A phenylalanine on a surface loop of a bacterial isochorismatase hydrolase offered its aromatic ring to a 90-residue minibinder. The site around it included a helical patch of leucine and phenylalanine side chains and a separate helix rich in lysines.

The target had this sequence: MVIDMQNDYLWEKRKSKFAYDTEQLVASVNRLIHEYSDSGNDVIYIRHIIQDLPTNRLLFGFSIAGTEGAELYSGVDIVSELCFDKLFGDAFTNKQLLALFRKNSYDELHICGIDEYGCVTSTACGAVKRHIPVRIIRSGTATVFTEKKAAKYRKKLETAGVEYI

The starting binder had this one: SSFQEQLNFFKYFARQAAKEVQDLINLVLIDKGSGVDEEDRAFAKKLLALKKRLEAIAAADIKSYEDLVKSVKDLKRYLQKNFDWDGADN

Co-folded model of the target and the binder:
């Protein structure tokens, strides 16, 4: 599962608070995309999408439906048509995604994307709640947290039943 | 983009976001392994205040577009002040 690899968070004109190393992250995610696809696994893309309403444009400055900012970053390799939109941090709030997991009987979920302590965390915890075995691929995530804060929350996630690889 | 559509979205968003905020509170307060320090307790307190604000929005009887816009701006200002909100996550 590739979470929120979208223009608003990754392109050069992104807001300064999205202080990711885009080039390094995209290179790592693309390696993982091909490695998993070549091994016969499904690669699933997730977008954060907010309905285009005047009050939503006022409240949110990103991921508005139909904008270029909400599109997947062009540097991310697309190997499947499996793409699901979410409004909240937990991707399993999308019922079609949850139905796909039931239909295809996936053994476990491996997560990459951004932010490690935002949507990645929310989706990983959502998988634990639904008894879906879940792992976060450390090399395929990024966070705006300091190293010390990141290490602390990684331990909290492990205690909650989320495995790192 | 009617008043009712925007109101329904805002109240729905607030209700569901409050649930995710509670889940984050639970994660922050896990007291095994790394433990719970003063920074964690302060963050959990901020999150609880946010959750209560979101619950109040979900329960509110907002009757005009002007009142809806005011409530949206109030939430945005609260998030900017307390959570470095510039259109990022909950």
């Amino acid at each position: 599962m590739v979470i929120d690899m979208q223009n608003d968070y990754l392109w050069e004109k992104r807001k300064s608070k999205f202080a990711y190393d885009t080039e390094q992250l995209v290179a790592s995610v693309n390696r993982l995309i091909h490695e998993y696809s070549d091994s016969g696994n499904d690669v699933i893309y997730i977008r954060h999408i907010i309905q285009d309403l005047p009050t939503n444009r006022l409240l949110f400055g990103f991921s508005i439906a139909g904008t270029e900012g909400a599109e997947l970053y062009s540097g991310v390799d697309i190997v499947s048509e499996l793409c699901f939109d979410k409004l909240f941090g937990d991707a399993f709030t999308n019922k079609q995604l949850l139905a796909l997991f039931r239909k295809n009987s996936y053994d476990e979920l491996h997560i990459c994307g951004i932010d490690e302590y935002g949507c990645v965390t929310s989706t990983a915890c959502g998988a634990v709640k639904r008894h879906i075995p879940v792992r976060i691929i450390r090399s395929g995530t990024a966070t705006v947290f300091t190293e010390k804060k990141a290490a602390k929350y990684r331990k909290k996630l492990e205690t909650a039943g989320v495995e790192y690889i | 983009s009617s008043f009712q559509e925007q109101l329904n979205f805002f109240k729905y968003f607030a209700r569901q976001a409050a649930k995710e905020v509670q889940d984050l509170i639970n994660l922050v307060l896990i007291d095994k392994g790394s433990g719970v320090d003063e920074e964690d307790r302060a963050f959990a307190k901020k999150l609880l205040a946010l959750k209560k604000r979101l619950e109040a929005i979900a329960a509110a009887d907002i009757k005009s577009y002007e009142d809806l816009v005011k409530s949206v701006k109030d939430l945005k200002r609260y998030l900017q002040k307390n959570f470095d909100w510039d259109g990022a996550d909950n």

All structures and outcomes described here were computed, and none came from a binding experiment.

The binder's first helix ran past target L53, the loop phenylalanine F88, and K156. Acidic residues in and near its second helix faced target K152 and K156, while its third helix and tail covered target T55, L58, L59 and F60. Each variant was built on, and compared with, the best design up to that point, called the template.

The first variant combined F13H, S34M and D86Q, and its predicted binding was greatly reduced. In the template, binder F13 had rested against target F60 and F88, binder S34 had touched target K155, and binder D86 had formed a salt bridge with target K15. The variant could not be placed reliably, so its contacts were unknown. A more polar ring in a hydrophobic spot and the loss of a charge pair were both plausible costs, but neither could be singled out.

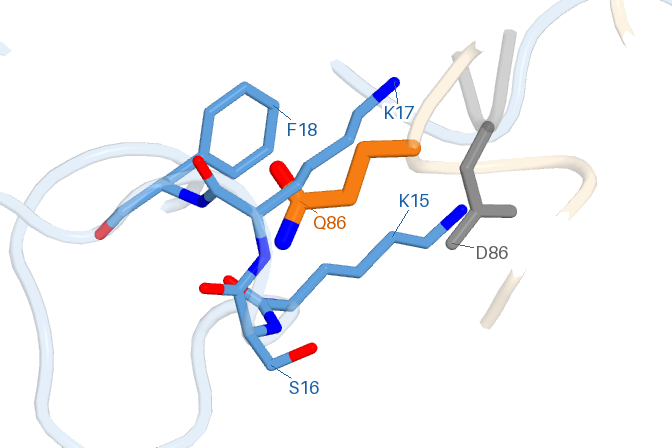
D86Q is shown on the template's pose, with the old side chain gray, the new one orange, and target K15, S16, K17 and F18 blue. The close-ups each come from a single predicted structure, whose polar contacts are dashed; a bond that most other predictions lack is treated as absent in the text.

L27F left predicted binding essentially unchanged. The leucine had lain against target K156 and L157, and the larger ring also reached T121, C125 and Y153. Meanwhile, binder E20 lost its hydrogen bonds to the backbone of target G89 and D90, which may have offset the added packing. The leucine was retained.

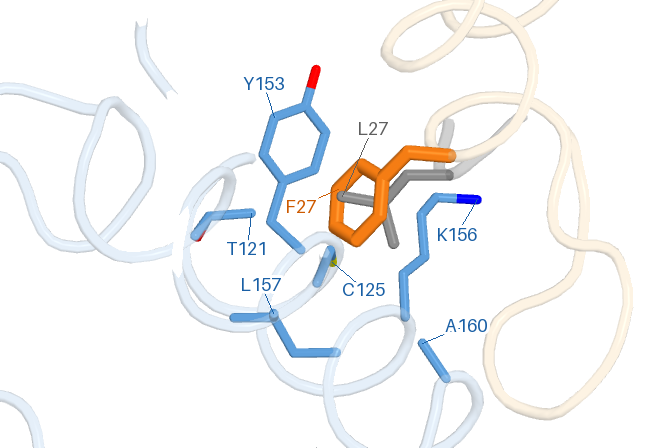
L27F is shown among target T121, C125, Y153, K156, L157 and A160.

With D23A, the binder was predicted to bind about as tightly as before. Alanine gave up the salt bridge to target K129 and found no lasting partner. That ion pair apparently contributed little, as often happens where water competes for both charges.

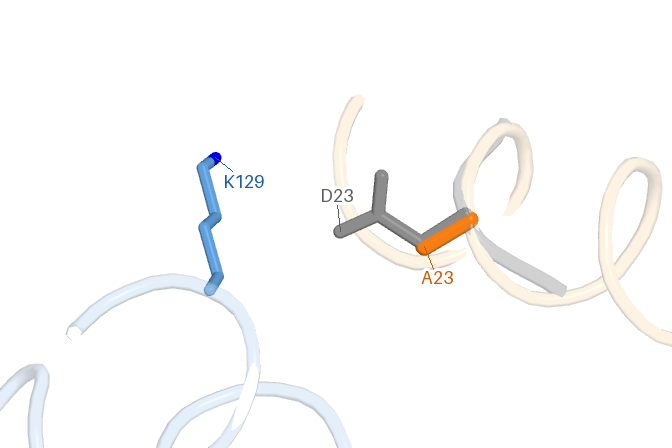
D23A is shown beside target K129.

A variant carrying E5V, F13I and E39K was predicted to bind more weakly. Binder V5 still touched target L53 but could not hydrogen-bond to Q51. Binder I13 met target L87 in place of F60 and F88, and the charge reversal at binder position 39 removed a salt bridge to target K152. Binder E20 also lost its hold on the target's F88 loop. Any of these losses could have contributed.

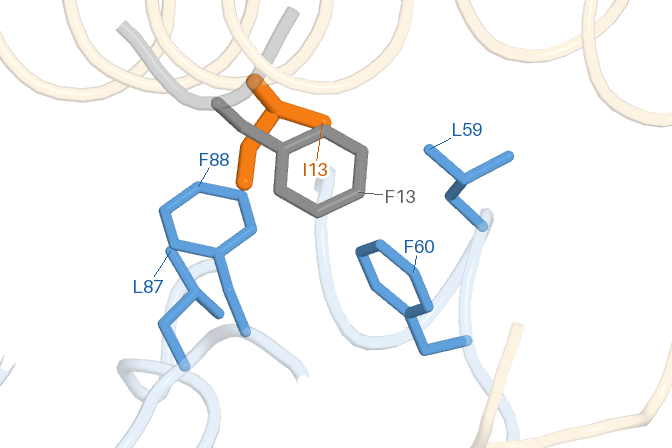
F13I is shown with target L59, F60, L87 and F88.

Together, V69L, W85Y and A88D made no appreciable difference to predicted binding. Binder position 69 only grazed target T55 and L58 with either side chain, and binder position 88 had no stable partner. Binder Y85 preserved the tryptophan's hydrogen bond to the backbone of target L59, though not its packing against F60. In this combination, a smaller aromatic donor seemed adequate.

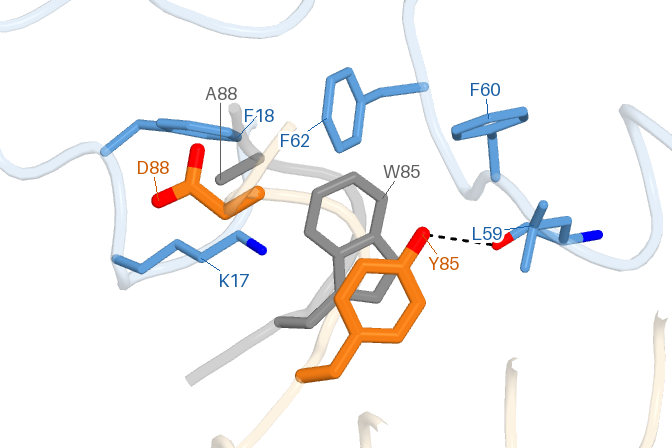
W85Y and A88D are shown near target K17, F18, L59, F60 and F62.

Predicted binding was also unchanged by G35N, K73L and G87S. Binder N35 kept the backbone hydrogen bond to target K156 and added a hydrogen bond to T159, while binder S87 remained peripheral. Binder positions 72 and 73, however, both lost contact with target L58. These shifts may have cancelled, or each may have mattered little.

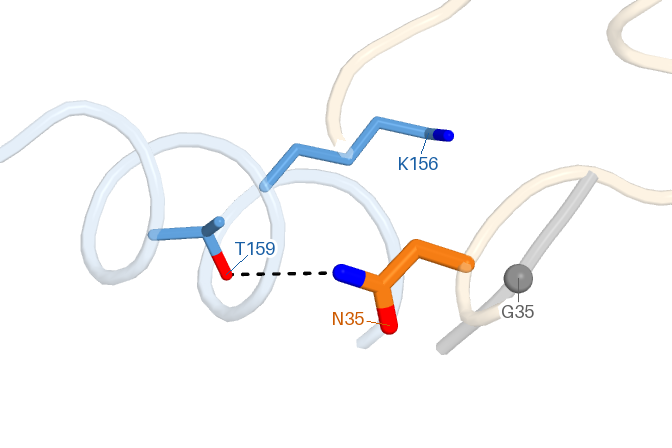
G35N is shown with target K156 and T159.

G87N alone had no evident effect on predicted binding. The glycine had brushed target K17 and G61, and the asparagine made similarly faint contact with K17 and V144, consistent with a tolerant position at the rim.

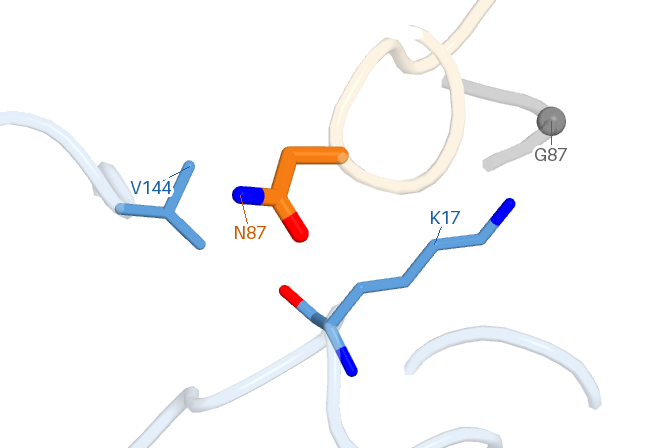
G87N is shown near target K17 and V144, with the template laid onto the variant's pose.

V72W sharply reduced predicted binding. The valine had nestled among target T55, L58 and L59, and no dependable arrangement emerged for the variant. The binder's third helix probably lay too close to the target to accommodate an indole ring, however hydrophobic the surroundings.

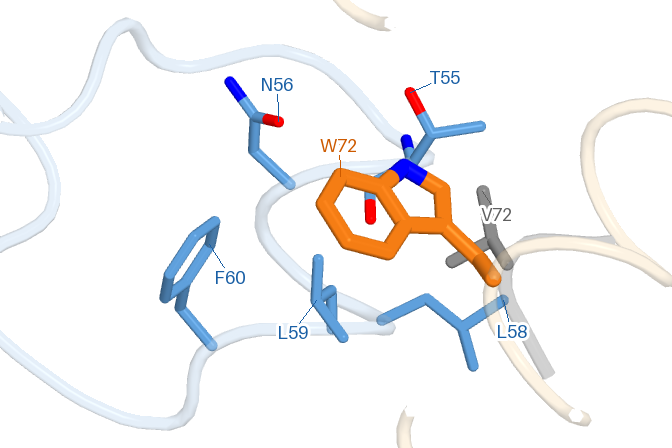
V72W is overlaid on the template's pose beside target T55, N56, L58, L59 and F60.

The variant with Q6L, K76V and W85Y was predicted to bind far more weakly, and its position on the target was uncertain. Binder Q6 had hydrogen-bonded to the side chain and backbone of target T55, and binder K76 to the backbone of target L58. Leucine and valine side chains could supply none of these bonds. Because W85Y had been tolerated in another combination, suspicion fell on Q6L and K76V, although neither was tested alone.

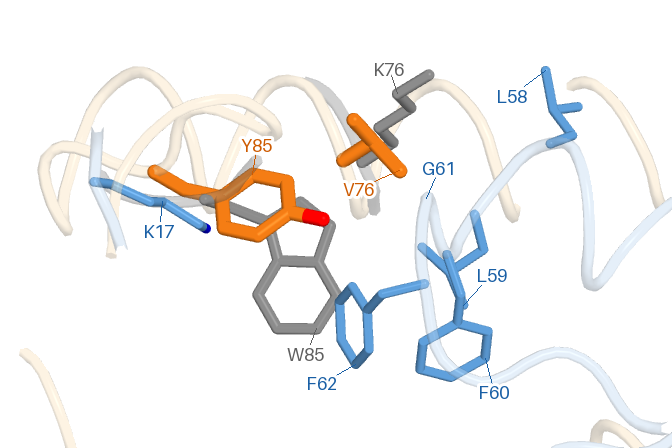
W85Y and K76V are overlaid on the template's pose with target K17 and L58 through F62.

After A17I, predicted binding stayed about level. The alanine had scarcely reached target F88, whereas isoleucine settled against the ring. The contacts did not explain why this brought no benefit.

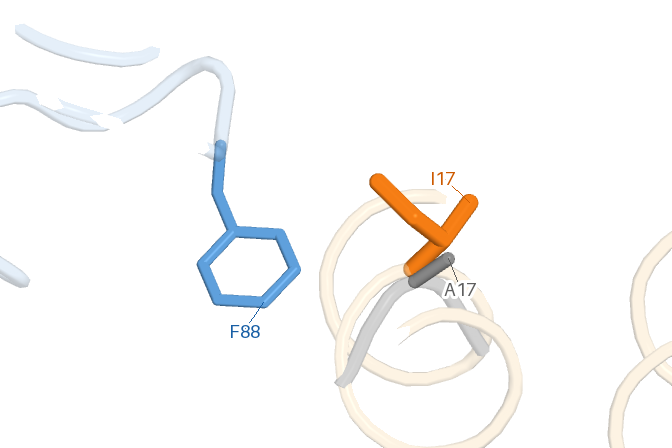
A17I is shown next to target F88.

S71K likewise left predicted binding unchanged. Neither serine nor lysine engaged the target from this position on the binder's third helix. The starting design was still the template.

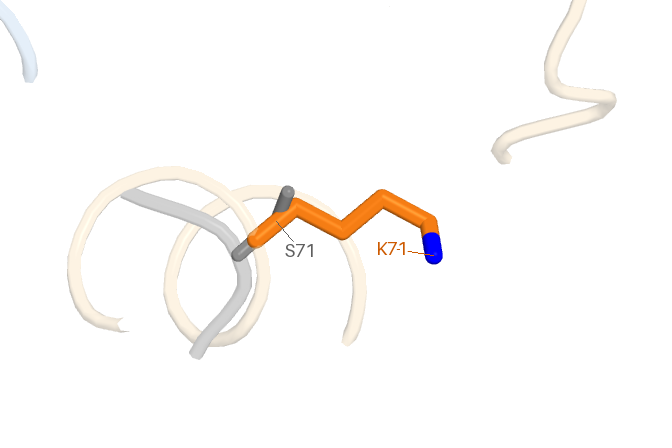
S71K is shown with no target residue close enough to draw.

F43E improved predicted binding. The phenylalanine, on the binder's second helix, had only skimmed target Y153. Glutamate formed a hydrogen bond with that tyrosine and a salt bridge with target K149, suggesting that a carboxylate suited this lysine-rich surface better than a loosely placed ring. Binder K32 came near the like charge of target K156, evidently without erasing the gain. Binder W85 also reached target F62 and binder D86 lost its backbone hydrogen bond to target K17, but both shifts had appeared in neutral variants too. F43E was carried into the template.

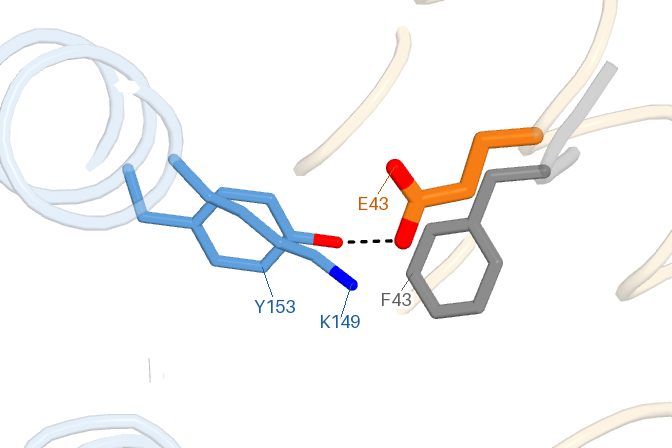
F43E is shown with target K149 and Y153.

When S71K was made on this new template, predicted binding was again unchanged. The position still had no persistent contact with the target, and serine was kept.

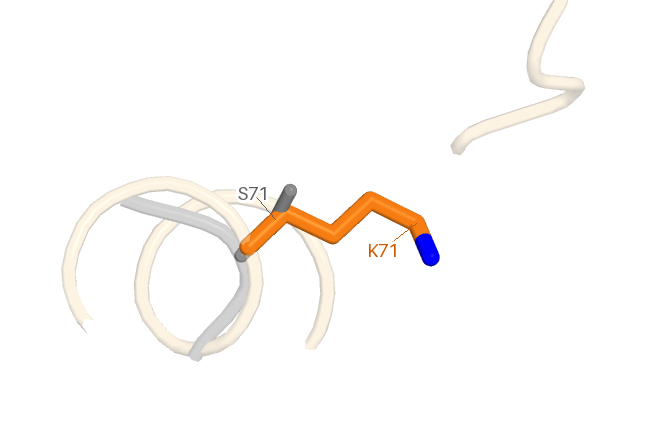
S71K is shown on the binder, with no target residue within drawing distance.

The D86P variant was predicted to bind more tightly. Aspartate had formed a salt bridge with target K15. Proline instead made a backbone hydrogen bond to that residue and laid its ring against target K17, F18 and F62. Nearby, binder D84 gained a salt bridge to target K17, and binder K76 gained contact with target L59. Nonpolar packing and the new ion pair probably outweighed the lost one, and proline may also have stiffened the tail. D86P joined F43E in the template.

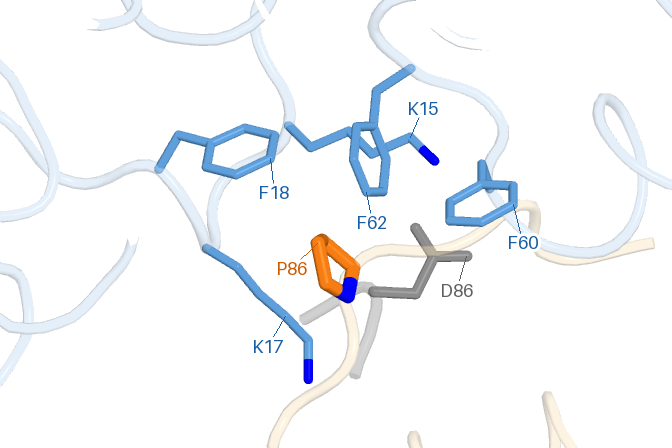
D86P is shown among target K15, K17, F18, F60 and F62.

With F13W, Q16G and L24Q together, predicted binding was improved. Binder W13 kept the phenylalanine's contacts with target F60 and F88 and extended to L59 and L87. On the same helix, binder F9 gained contact with target I50, and binder Y12 with target L87. In contrast, binder G16 largely let go of target F88, as binder Q24 did of target Y153. The broader ring was the likeliest source of the gain, but no variant isolated it, and all three replacements were carried forward.

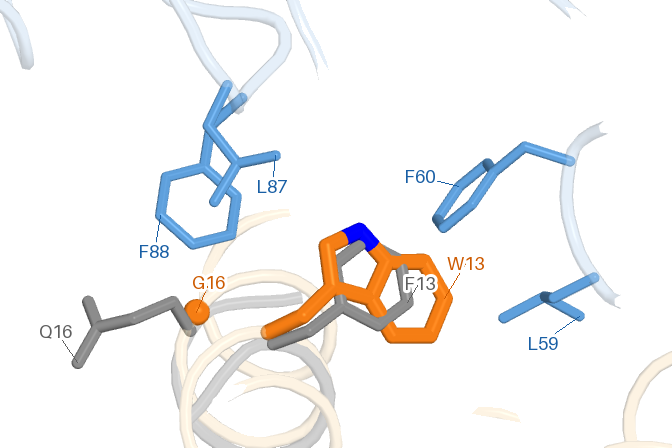
F13W and Q16G are shown with target L59, F60, L87 and F88.

That variant was the best of the series. It carried F13W, Q16G, L24Q, F43E and D86P, had a confidently modelled interface, and was predicted to bind far more tightly than the starting design.

Its sequence was: SSFQEQLNFFKYWARGAAKEVQDQINLVLIDKGSGVDEEDRAEAKKLLALKKRLEAIAAADIKSYEDLVKSVKDLKRYLQKNFDWPGADN

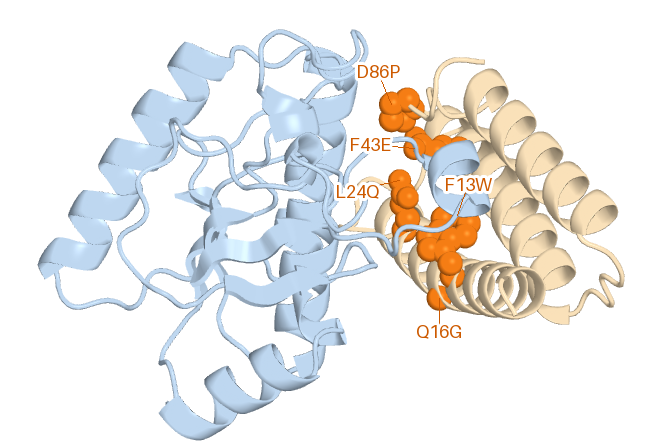
The whole final complex is shown with the target pale blue, the binder pale orange, and the side chains that differ from the start as orange spheres.

The predictions favored a binder that matched each part of the site with its own chemistry. Between target F60 and F88, they favored a large aromatic side chain at binder position 13, supported by binder F9 and Y12. Along the target's lysine-rich helix, they favored glutamate at binder position 43, which joined binder D37, E39 and D40 in facing target K149, K152 and K156. Against target T55, L58 and L59, they preferred a compact valine at binder position 72, accompanied by hydrogen bonds from binder Q6, K76 and W85. Beside target F18 and F62, they preferred proline at binder position 86.

Extra bulk at binder positions 17 and 27 brought no predicted gain, and binder positions 23, 71 and 87 tolerated the replacements tried. The clearest thing to avoid was a bulky ring at binder position 72. With less certainty, because the replacements came in groups, the predictions also argued against histidine or isoleucine at binder position 13, a positive charge at 39, and nonpolar side chains in place of the hydrogen-bonding ones at 6 and 76.